The target is a nitroreductase-family, deazaflavin-dependent oxidoreductase from Cellulomonas, and the sequence shown may be one domain of the protein.

Target sequence: MSPSPSSPPTGWRRWFYRAPLGLYRRGLGGMLGSGFVLLTHRGRVTGEPRQAVLEIVEREPTGALTVVAGFGPRTNWYLNVQAHPEVTTQVGKDERPARATVLGPDDAAERMVALAASRPRTARRIARSVGVPVPTGDGPMGSDQGWRAVGEQTLFVRFDPR

Starting binder, an 80-residue minibinder: MLSLAEAARVFYDAKDFVKELMGFSDFKANRMEIEPASDDDPNLLRVKLYYSYDGGTPGSTTLLINLDDPKDIKVVLDED

The predicted pose of the binder on its target:
Amino acid sequence: MSPSPSSPPTGWRRWFYRAPLGLYRRGLGGMLGSGFVLLTHRGRVTGEPRQAVLEIVEREPTGALTVVAGFGPRTNWYLNVQAHPEVTTQVGKDERPARATVLGPDDAAERMVALAASRPRTARRIARSVGVPVPTGDGPMGSDQGWRAVGEQTLFVRFDPR
Amino acid sequence: MLSLAEAARVFYDAKDFVKELMGFSDFKANRMEIEPASDDDPNLLRVKLYYSYDGGTPGSTTLLINLDDPKDIKVVLDED
């Protein structure tokens, strides 16, 4: 049972003095890990630059990055990159202009099968987020159709360096 | 516009804050969206953190984070 948000509004300014500063001072807090991209995108109505931090599910030798819009098609960054696909990505020190492309269902299905083989914990997390049972089966051949079904329900976006 | 260092700090601070606030043991932050909370103060940010808990249950929480006082994190209770 999850607790409700805290009720008392007064005096909470001092509640969380815990150690993010300690981790930050060890030289990790100033940079995202190699598993995340800092995306700069433009508002589809305002044109104003916006930023998002997204988990990378695949990184190609060409520099292309693949992410998942796991919280559905109505998230702001997902809508914005479809309207304005020219974006900037940054992974570590590597900041590049890039172009966003939403993968079609066949490509997404193939991507999901490959992901299940190479990064099974990530694949299981994606299956749960899209509400599809985690595929099970004897041997690798028995699970591929299940993973294709997960992929068909998954919103993949690829950022290709320009 | 945040530098990578600022974005990383905000991301990790938001993750730790929400994890401690909610008490989840199986918590992983996946995404964060960042925008200014007002036109007048570029250091006050509205941050929507997306995460999973309890083996994959999705959630999101909106926070106000002040770059000048990063320990002063507030939850936005009314969703936009």
């Amino acid at each position: 049972m999850s607790p409700s948000p805290s009720s008392p509004p007064t005096g909470w300014r001092r509640w969380f003095y815990r150690a993010p500063l300690g981790l930050y001072r060890r030289g990790l807090g100033g940079m995202l890990g190699s598993g995340f991209v800092l995306l700069t995108h433009r508002g589809r109505v305002t044109g104003e630059p916006r930023q998002a931090v997204l988990e990378i599910v695949e990184r190609e030798p060409t520099g292309a990055l693949t992410v998942v819009a796991g919280f559905g098609p109505r998230t702001n960054w997902y809508l914005n990159v479809q309207a304005h696909p020219e974006v900037t990505t940054q992974v570590g020190k590597d900041e590049r202009p890039a172009r966003a492309t939403v993968l079609g269902p066949d490509d997404a299905a193939e991507r999901m099968v490959a992901l299940a083989a190479s990064r099974p914990r990530t694949a299981r997390r994606i299956a749960r987020s899209v509400g599809v049972p985690v595929p099970t089966g004897d041997g690798p051949m028995g699970s591929d159709q299940g993973w294709r079904a997960v992929g068909e329900q998954t919103l993949f976006v690829r950022f290709d360096p320009r | 516009m945040l530098s990578l260092a600022e974005a990383a700090r905000v991301f990790y601070d938001a993750k730790d804050f929400v994890k401690e606030l909610m008490g989840f043991s199986d918590f992983k932050a996946n995404r964060m969206e960042i925008e200014p909370a007002s036109d007048d103060d570029p250091n006050l940010l509205r941050v929507k953190l997306y995460y999973s808990y309890d083996g994959g249950t999705p959630g999101s929480t909106t926070l106000l984070i002040n770059l000048d006082d990063p320990k002063d994190i507030k939850v936005v209770l009314d969703e936009d």

The site spans target strand residues such as Phe36, Leu38 and the stretch from Pro49 to Glu55, loop residues such as Leu32 and Phe71, and helix residues such as Trp77, Arg125 and Arg128. Every complex described here is a model, and every binding outcome is a prediction from it, not a measurement.

Each round makes one substitution in the reference, the best design so far. At first this is the starting binder, which the model cannot place on the target with confidence.

Q: What does Met32→Thr do in the binder's first strand?

A: It gives a predicted loss, and the reference stays. Threonine is shorter and more polar than methionine, and generally suits strands. Neither design has a reliable pose, however, so no contact can account for the result.

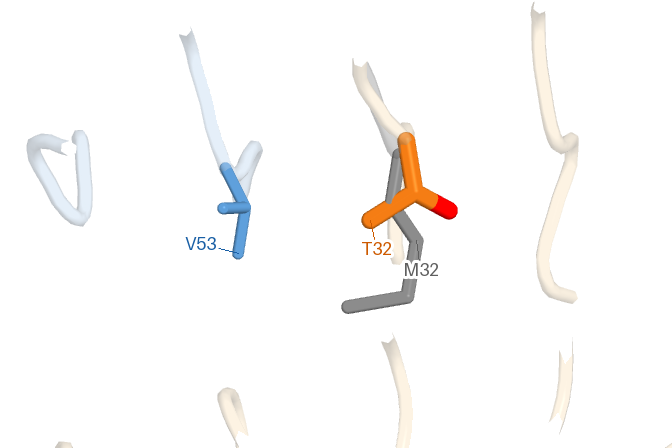
Met32→Thr near target Val53, with the old side chain in gray, the new one in orange and the target in blue. In every panel, a dashed line is a polar contact in that particular model; some don't hold up in repeat predictions, and the text doesn't count them.

Q: How does Lys71→Met, in a binder loop, compare?

A: It ranks about level and is not kept. A positive charge gives way to a nonpolar chain of similar length, and the binder's placement remains as uncertain as before.

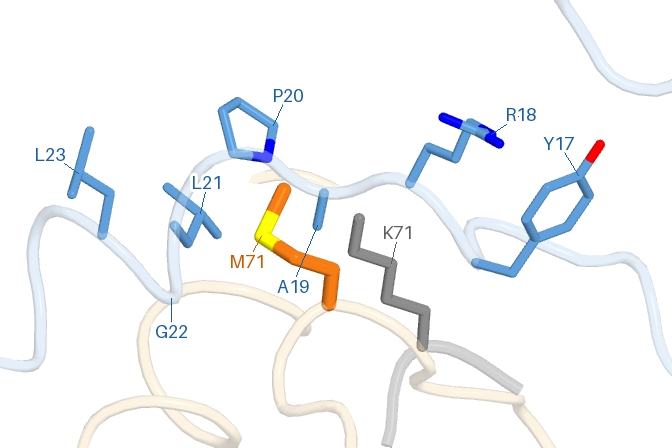
Lys71→Met with the target stretch from Tyr17 to Leu23.

Q: What happens with Met32→Arg?

A: The variant comes out behind in the prediction and is dropped. Again there is no dependable pose to inspect. Since both threonine and arginine rank below methionine, this position may prefer a nonpolar side chain.

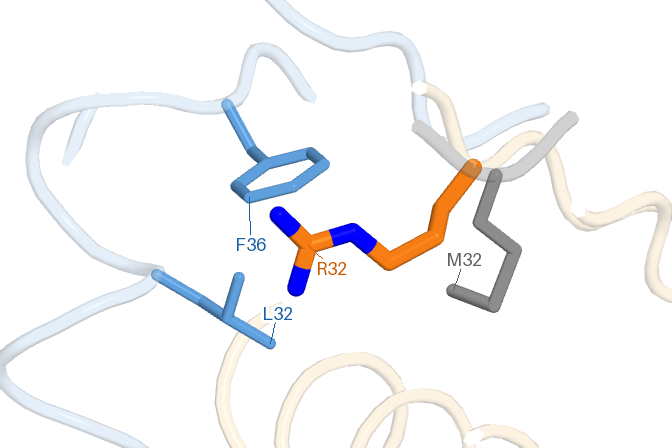
Met32→Arg with target Leu32 and Phe36, the old binder laid onto the new pose.

Q: What comes of Leu2→Phe, in the binder's opening loop?

A: By the model, this design is less likely to bind, so Leu2 stays. The aromatic ring keeps the position hydrophobic while making it bulkier and flatter. With both complexes uncertain, the cause of the loss is open.

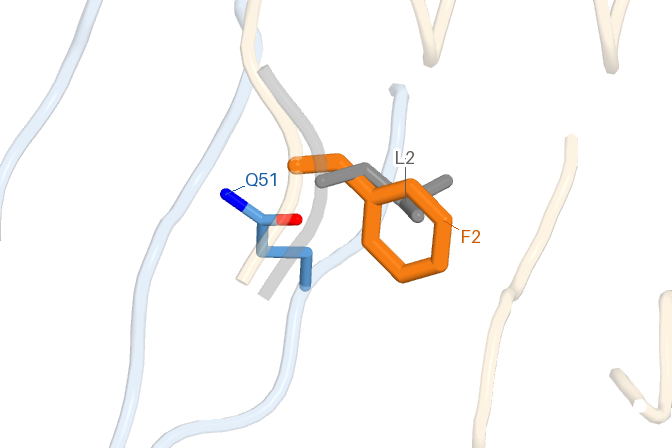
Leu2→Phe beside target Gln51, the old binder laid onto the new pose.

Q: How does Glu20→Lys fare in the binder's first helix?

A: It ranks better and becomes the reference. The binder now takes a confident pose, yet Lys20 makes no consistent contact with the target. The charge reversal may act indirectly, perhaps through the binder's own helix, but the contacts do not explain the gain.

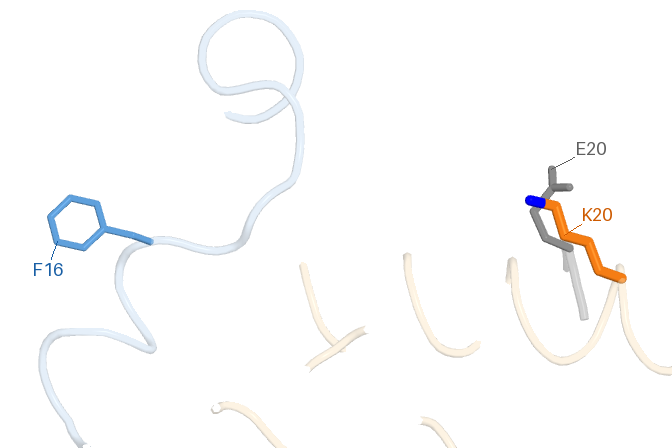
Glu20→Lys with target Phe16.

Q: What is the effect of Ser52→Thr in the binder's second strand?

A: The prediction is essentially unchanged, and serine is retained. Binder Ser52 only grazes target Arg125. With threonine, which adds a methyl group, the pose shifts and that touch disappears, suggesting that it contributes little.

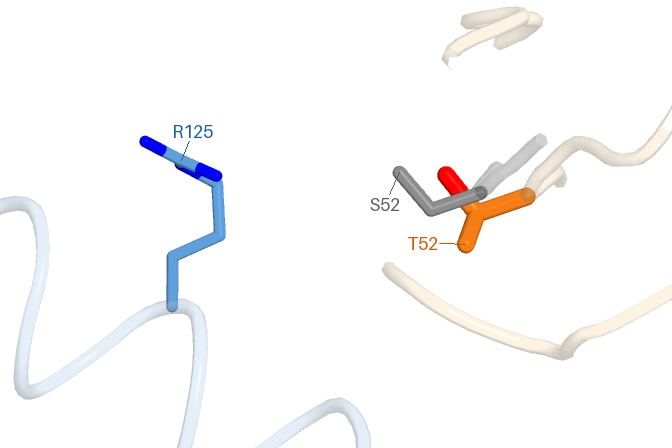
Ser52→Thr near target Arg125.

Q: Where does Tyr12→Ala, in the first helix, leave the binder?

A: It scores about even with the reference, which stays. Binder Tyr12 rests against target Leu28, whereas the much smaller alanine has no lasting contact. The pose also moves, and binder Tyr50 comes away from target Thr75. Both contacts appear dispensable in this design, or else the new pose compensates for them.

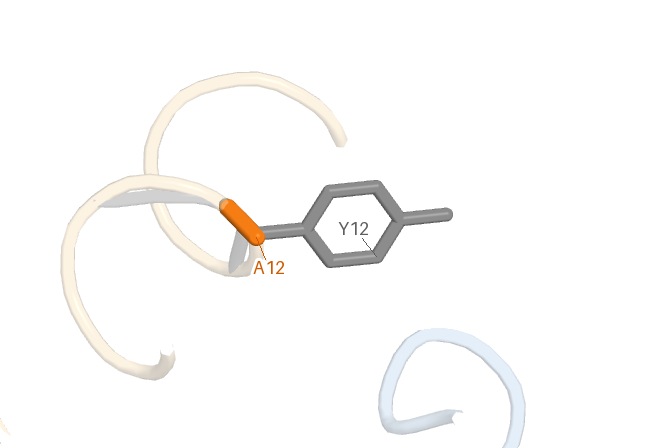
Tyr12→Ala, the old binder laid onto the new pose, with no target residue close enough to draw.

Q: What does Gly56→Phe do in the binder's third strand?

A: It brings no clear predicted gain or loss and is set aside. Glycine just brushes target Arg128, while phenylalanine packs against it in a shifted pose. Aromatic rings often pair well with arginine, but any benefit here may be offset by the shift or by losing glycine's flexibility.

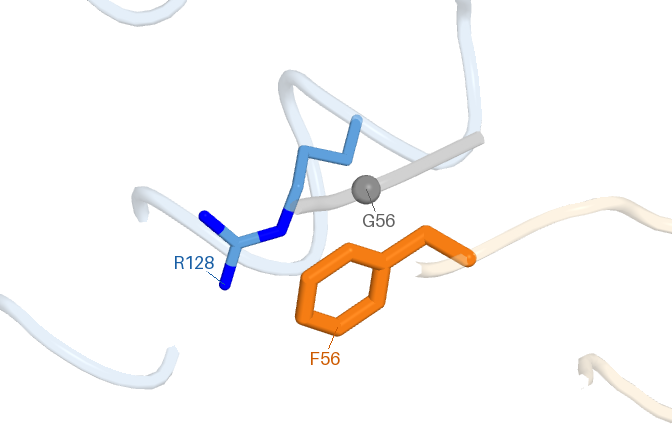
Gly56→Phe beside target Arg128.

Q: How does Met1→Leu, at the start of the binder chain, compare?

A: It comes out ahead in the prediction and joins Lys20 in the reference. Methionine lies against target Thr40, Pro49 and Gln51, and leucine keeps only Pro49 and Gln51. Binder Tyr50 also loses its packing on target Thr75. The shorter, branched side chain may fit more neatly against the proline ring, though the contacts alone do not show why it ranks higher.

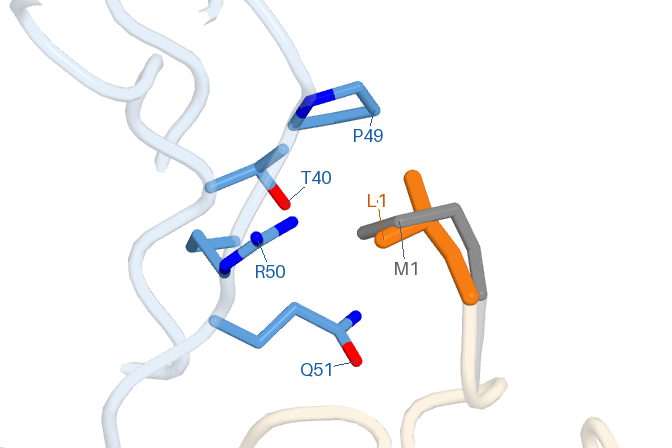
Met1→Leu with target Thr40, Pro49, Arg50 and Gln51.

Q: What happens with Ile34→Val in the binder's first strand?

A: The variant scores below the reference, so Ile34 remains. Isoleucine forms a backbone-to-backbone hydrogen bond with target Gln51 and also packs against that residue. Valine, one carbon smaller, keeps the bond but loses the packing. The strand pairing therefore seems to benefit from a side chain long enough to reach its partner.

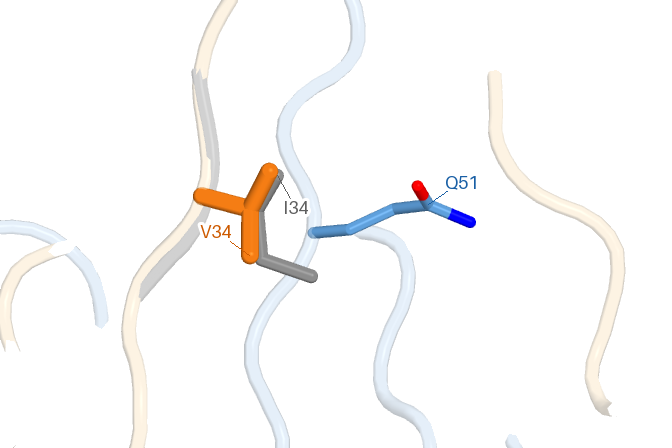
Ile34→Val beside target Gln51, the old binder laid onto the new pose.

Q: What comes of Met32→Phe?

A: The result is a large predicted loss, and the substitution is discarded. In the reference, binder Met32 pairs its backbone with target Val53 and packs against it. With phenylalanine, the model no longer finds a reliable pose.

Being nonpolar is evidently not enough. Threonine and arginine also ranked worse, though in the starting binder, so the position probably needs methionine's combination of reach, flexibility and lack of charge.

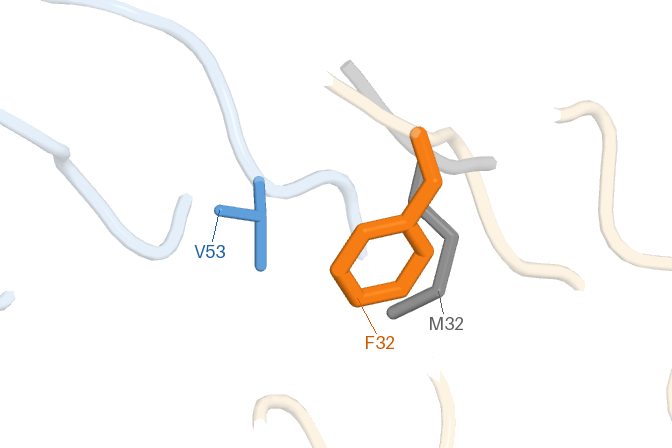
Met32→Phe beside target Val53.

Q: How does Leu1→Lys fare?

A: It ranks far worse, and leucine stays. The reference packs Leu1 against target Pro49 and Gln51, while the lysine variant cannot be placed with confidence. Methionine and leucine both support a pose, which suggests that this spot wants a hydrophobic side chain. A positive charge may also be unwelcome near target Arg50.

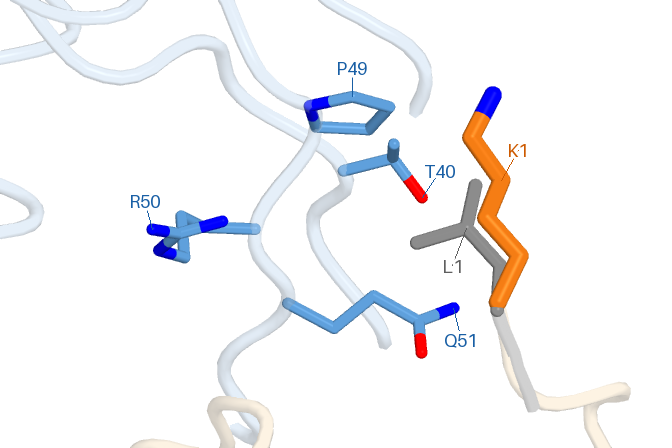
Leu1→Lys with target Thr40, Pro49, Arg50 and Gln51.

Q: What is the effect of Leu2→Ala?

A: The design is much less likely to bind, by the model, and is not carried forward. Binder Leu2 hydrogen-bonds to target Gln51 through its backbone, and with alanine the whole pose becomes uncertain. Alanine has the same backbone atoms, so leucine's side chain may be what holds the loop in position. Phenylalanine's earlier loss fits a need for a particular size and shape.

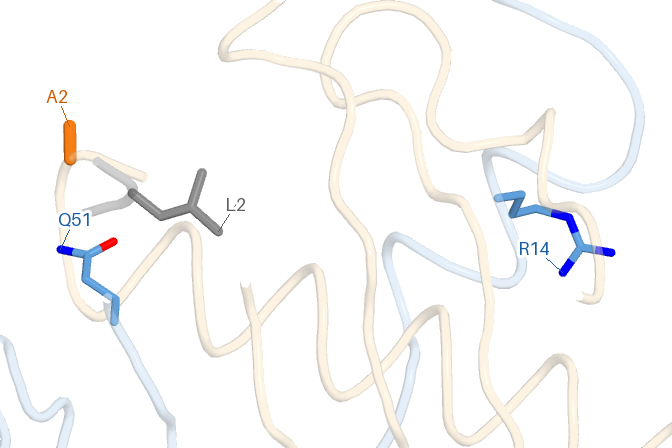
Leu2→Ala with target Arg14 and Gln51.

Q: What does Val10→Glu do in the binder's first helix?

A: It falls far behind in the prediction, and Val10 is kept. Valine has no steady contact with the target, yet the glutamate variant loses the confident pose. No lost contact at this position explains that. A charge here might disturb the binder's own packing or sit poorly near hydrophobic parts of the target.

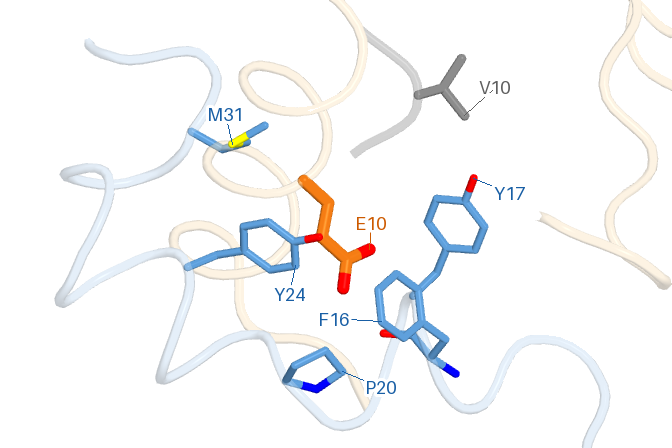
Val10→Glu with target Phe16, Tyr17, Pro20, Tyr24 and Met31, the variant laid onto the earlier design's pose.

Q: How does Arg31→Glu compare in the binder's first strand?

A: It gives a large predicted gain and becomes the reference. Binder Arg31 packs against target Leu54 and Phe71 and hydrogen-bonds to the backbone of Val68. Glutamate keeps that packing but bonds to target Trp77 instead, plausibly accepting a hydrogen bond from the indole NH.

Its neighbors change too. Binder Lys28 no longer sits close to the like charge of target Arg125 and forms a salt bridge with target Glu55. Binder Asn30 gains a hydrogen bond to Glu55 and packs on Phe71. The shorter, acidic side chain seems to let this stretch of strand settle against the target, so the benefit may be shared among these changes.

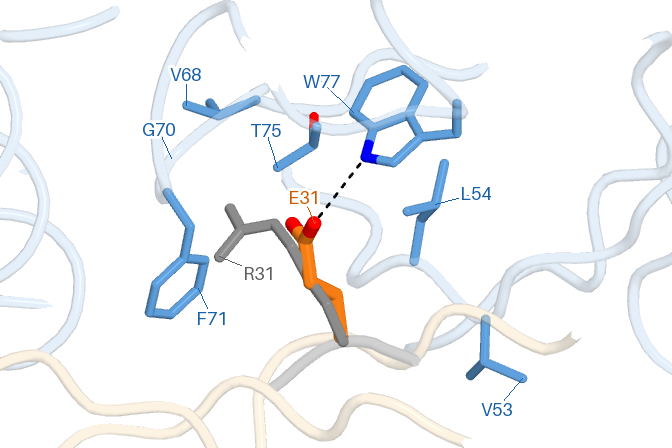
Arg31→Glu with target Val53, Leu54, Val68, Gly70, Phe71, Thr75 and Trp77.

The best design overall carries Met1→Leu, Glu20→Lys and Arg31→Glu. It ranks far above the starting binder, and its predicted interface is confident.

Final sequence: LLSLAEAARVFYDAKDFVKKLMGFSDFKANEMEIEPASDDDPNLLRVKLYYSYDGGTPGSTTLLINLDDPKDIKVVLDED

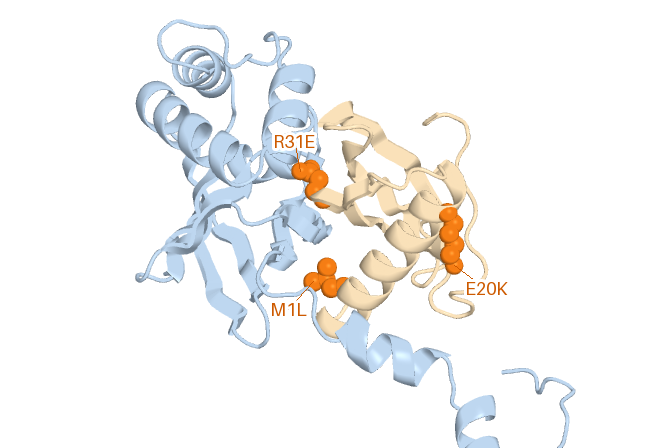
The whole final complex, with the target in pale blue, the binder in pale orange and the side chains that differ from the start as orange spheres.

Q: What does this target want from a binder?

A: The predictions favor a strand that pairs with the target's own, with binder Asn30, Met32 and Ile34 making backbone hydrogen bonds to target Glu55, Val53 and Gln51. Position 32 does best with flexible, nonpolar methionine, and position 34 with isoleucine's reach. Position 31 favors glutamate, which packs on target Leu54 and Phe71 while bonding to Trp77. Leucine is preferred at positions 1 and 2, beside target Pro49 and Gln51.

Other modelled contacts surround this strand, though their side chains were not varied. Binder Leu4, Ala7, Ala8 and Phe11 present a nonpolar helix face to target Met31, Leu32, Phe36, Leu38 and Val53. Binder Asp13 and Lys28 form salt bridges with target Arg25 and Glu55. Binder Glu33 bonds to the backbone of target Asn76 and Trp77, and binder Tyr50 and Pro58 rest on target Phe71.

The predictions argue against lysine at position 1, alanine or phenylalanine at 2, glutamate at 10, threonine, arginine or phenylalanine at 32, and valine at 34. They favor keeping Val10 and Lys20 even though neither has a steady target contact, while the substitutions tried at binder positions 12, 52, 56 and 71 make little difference.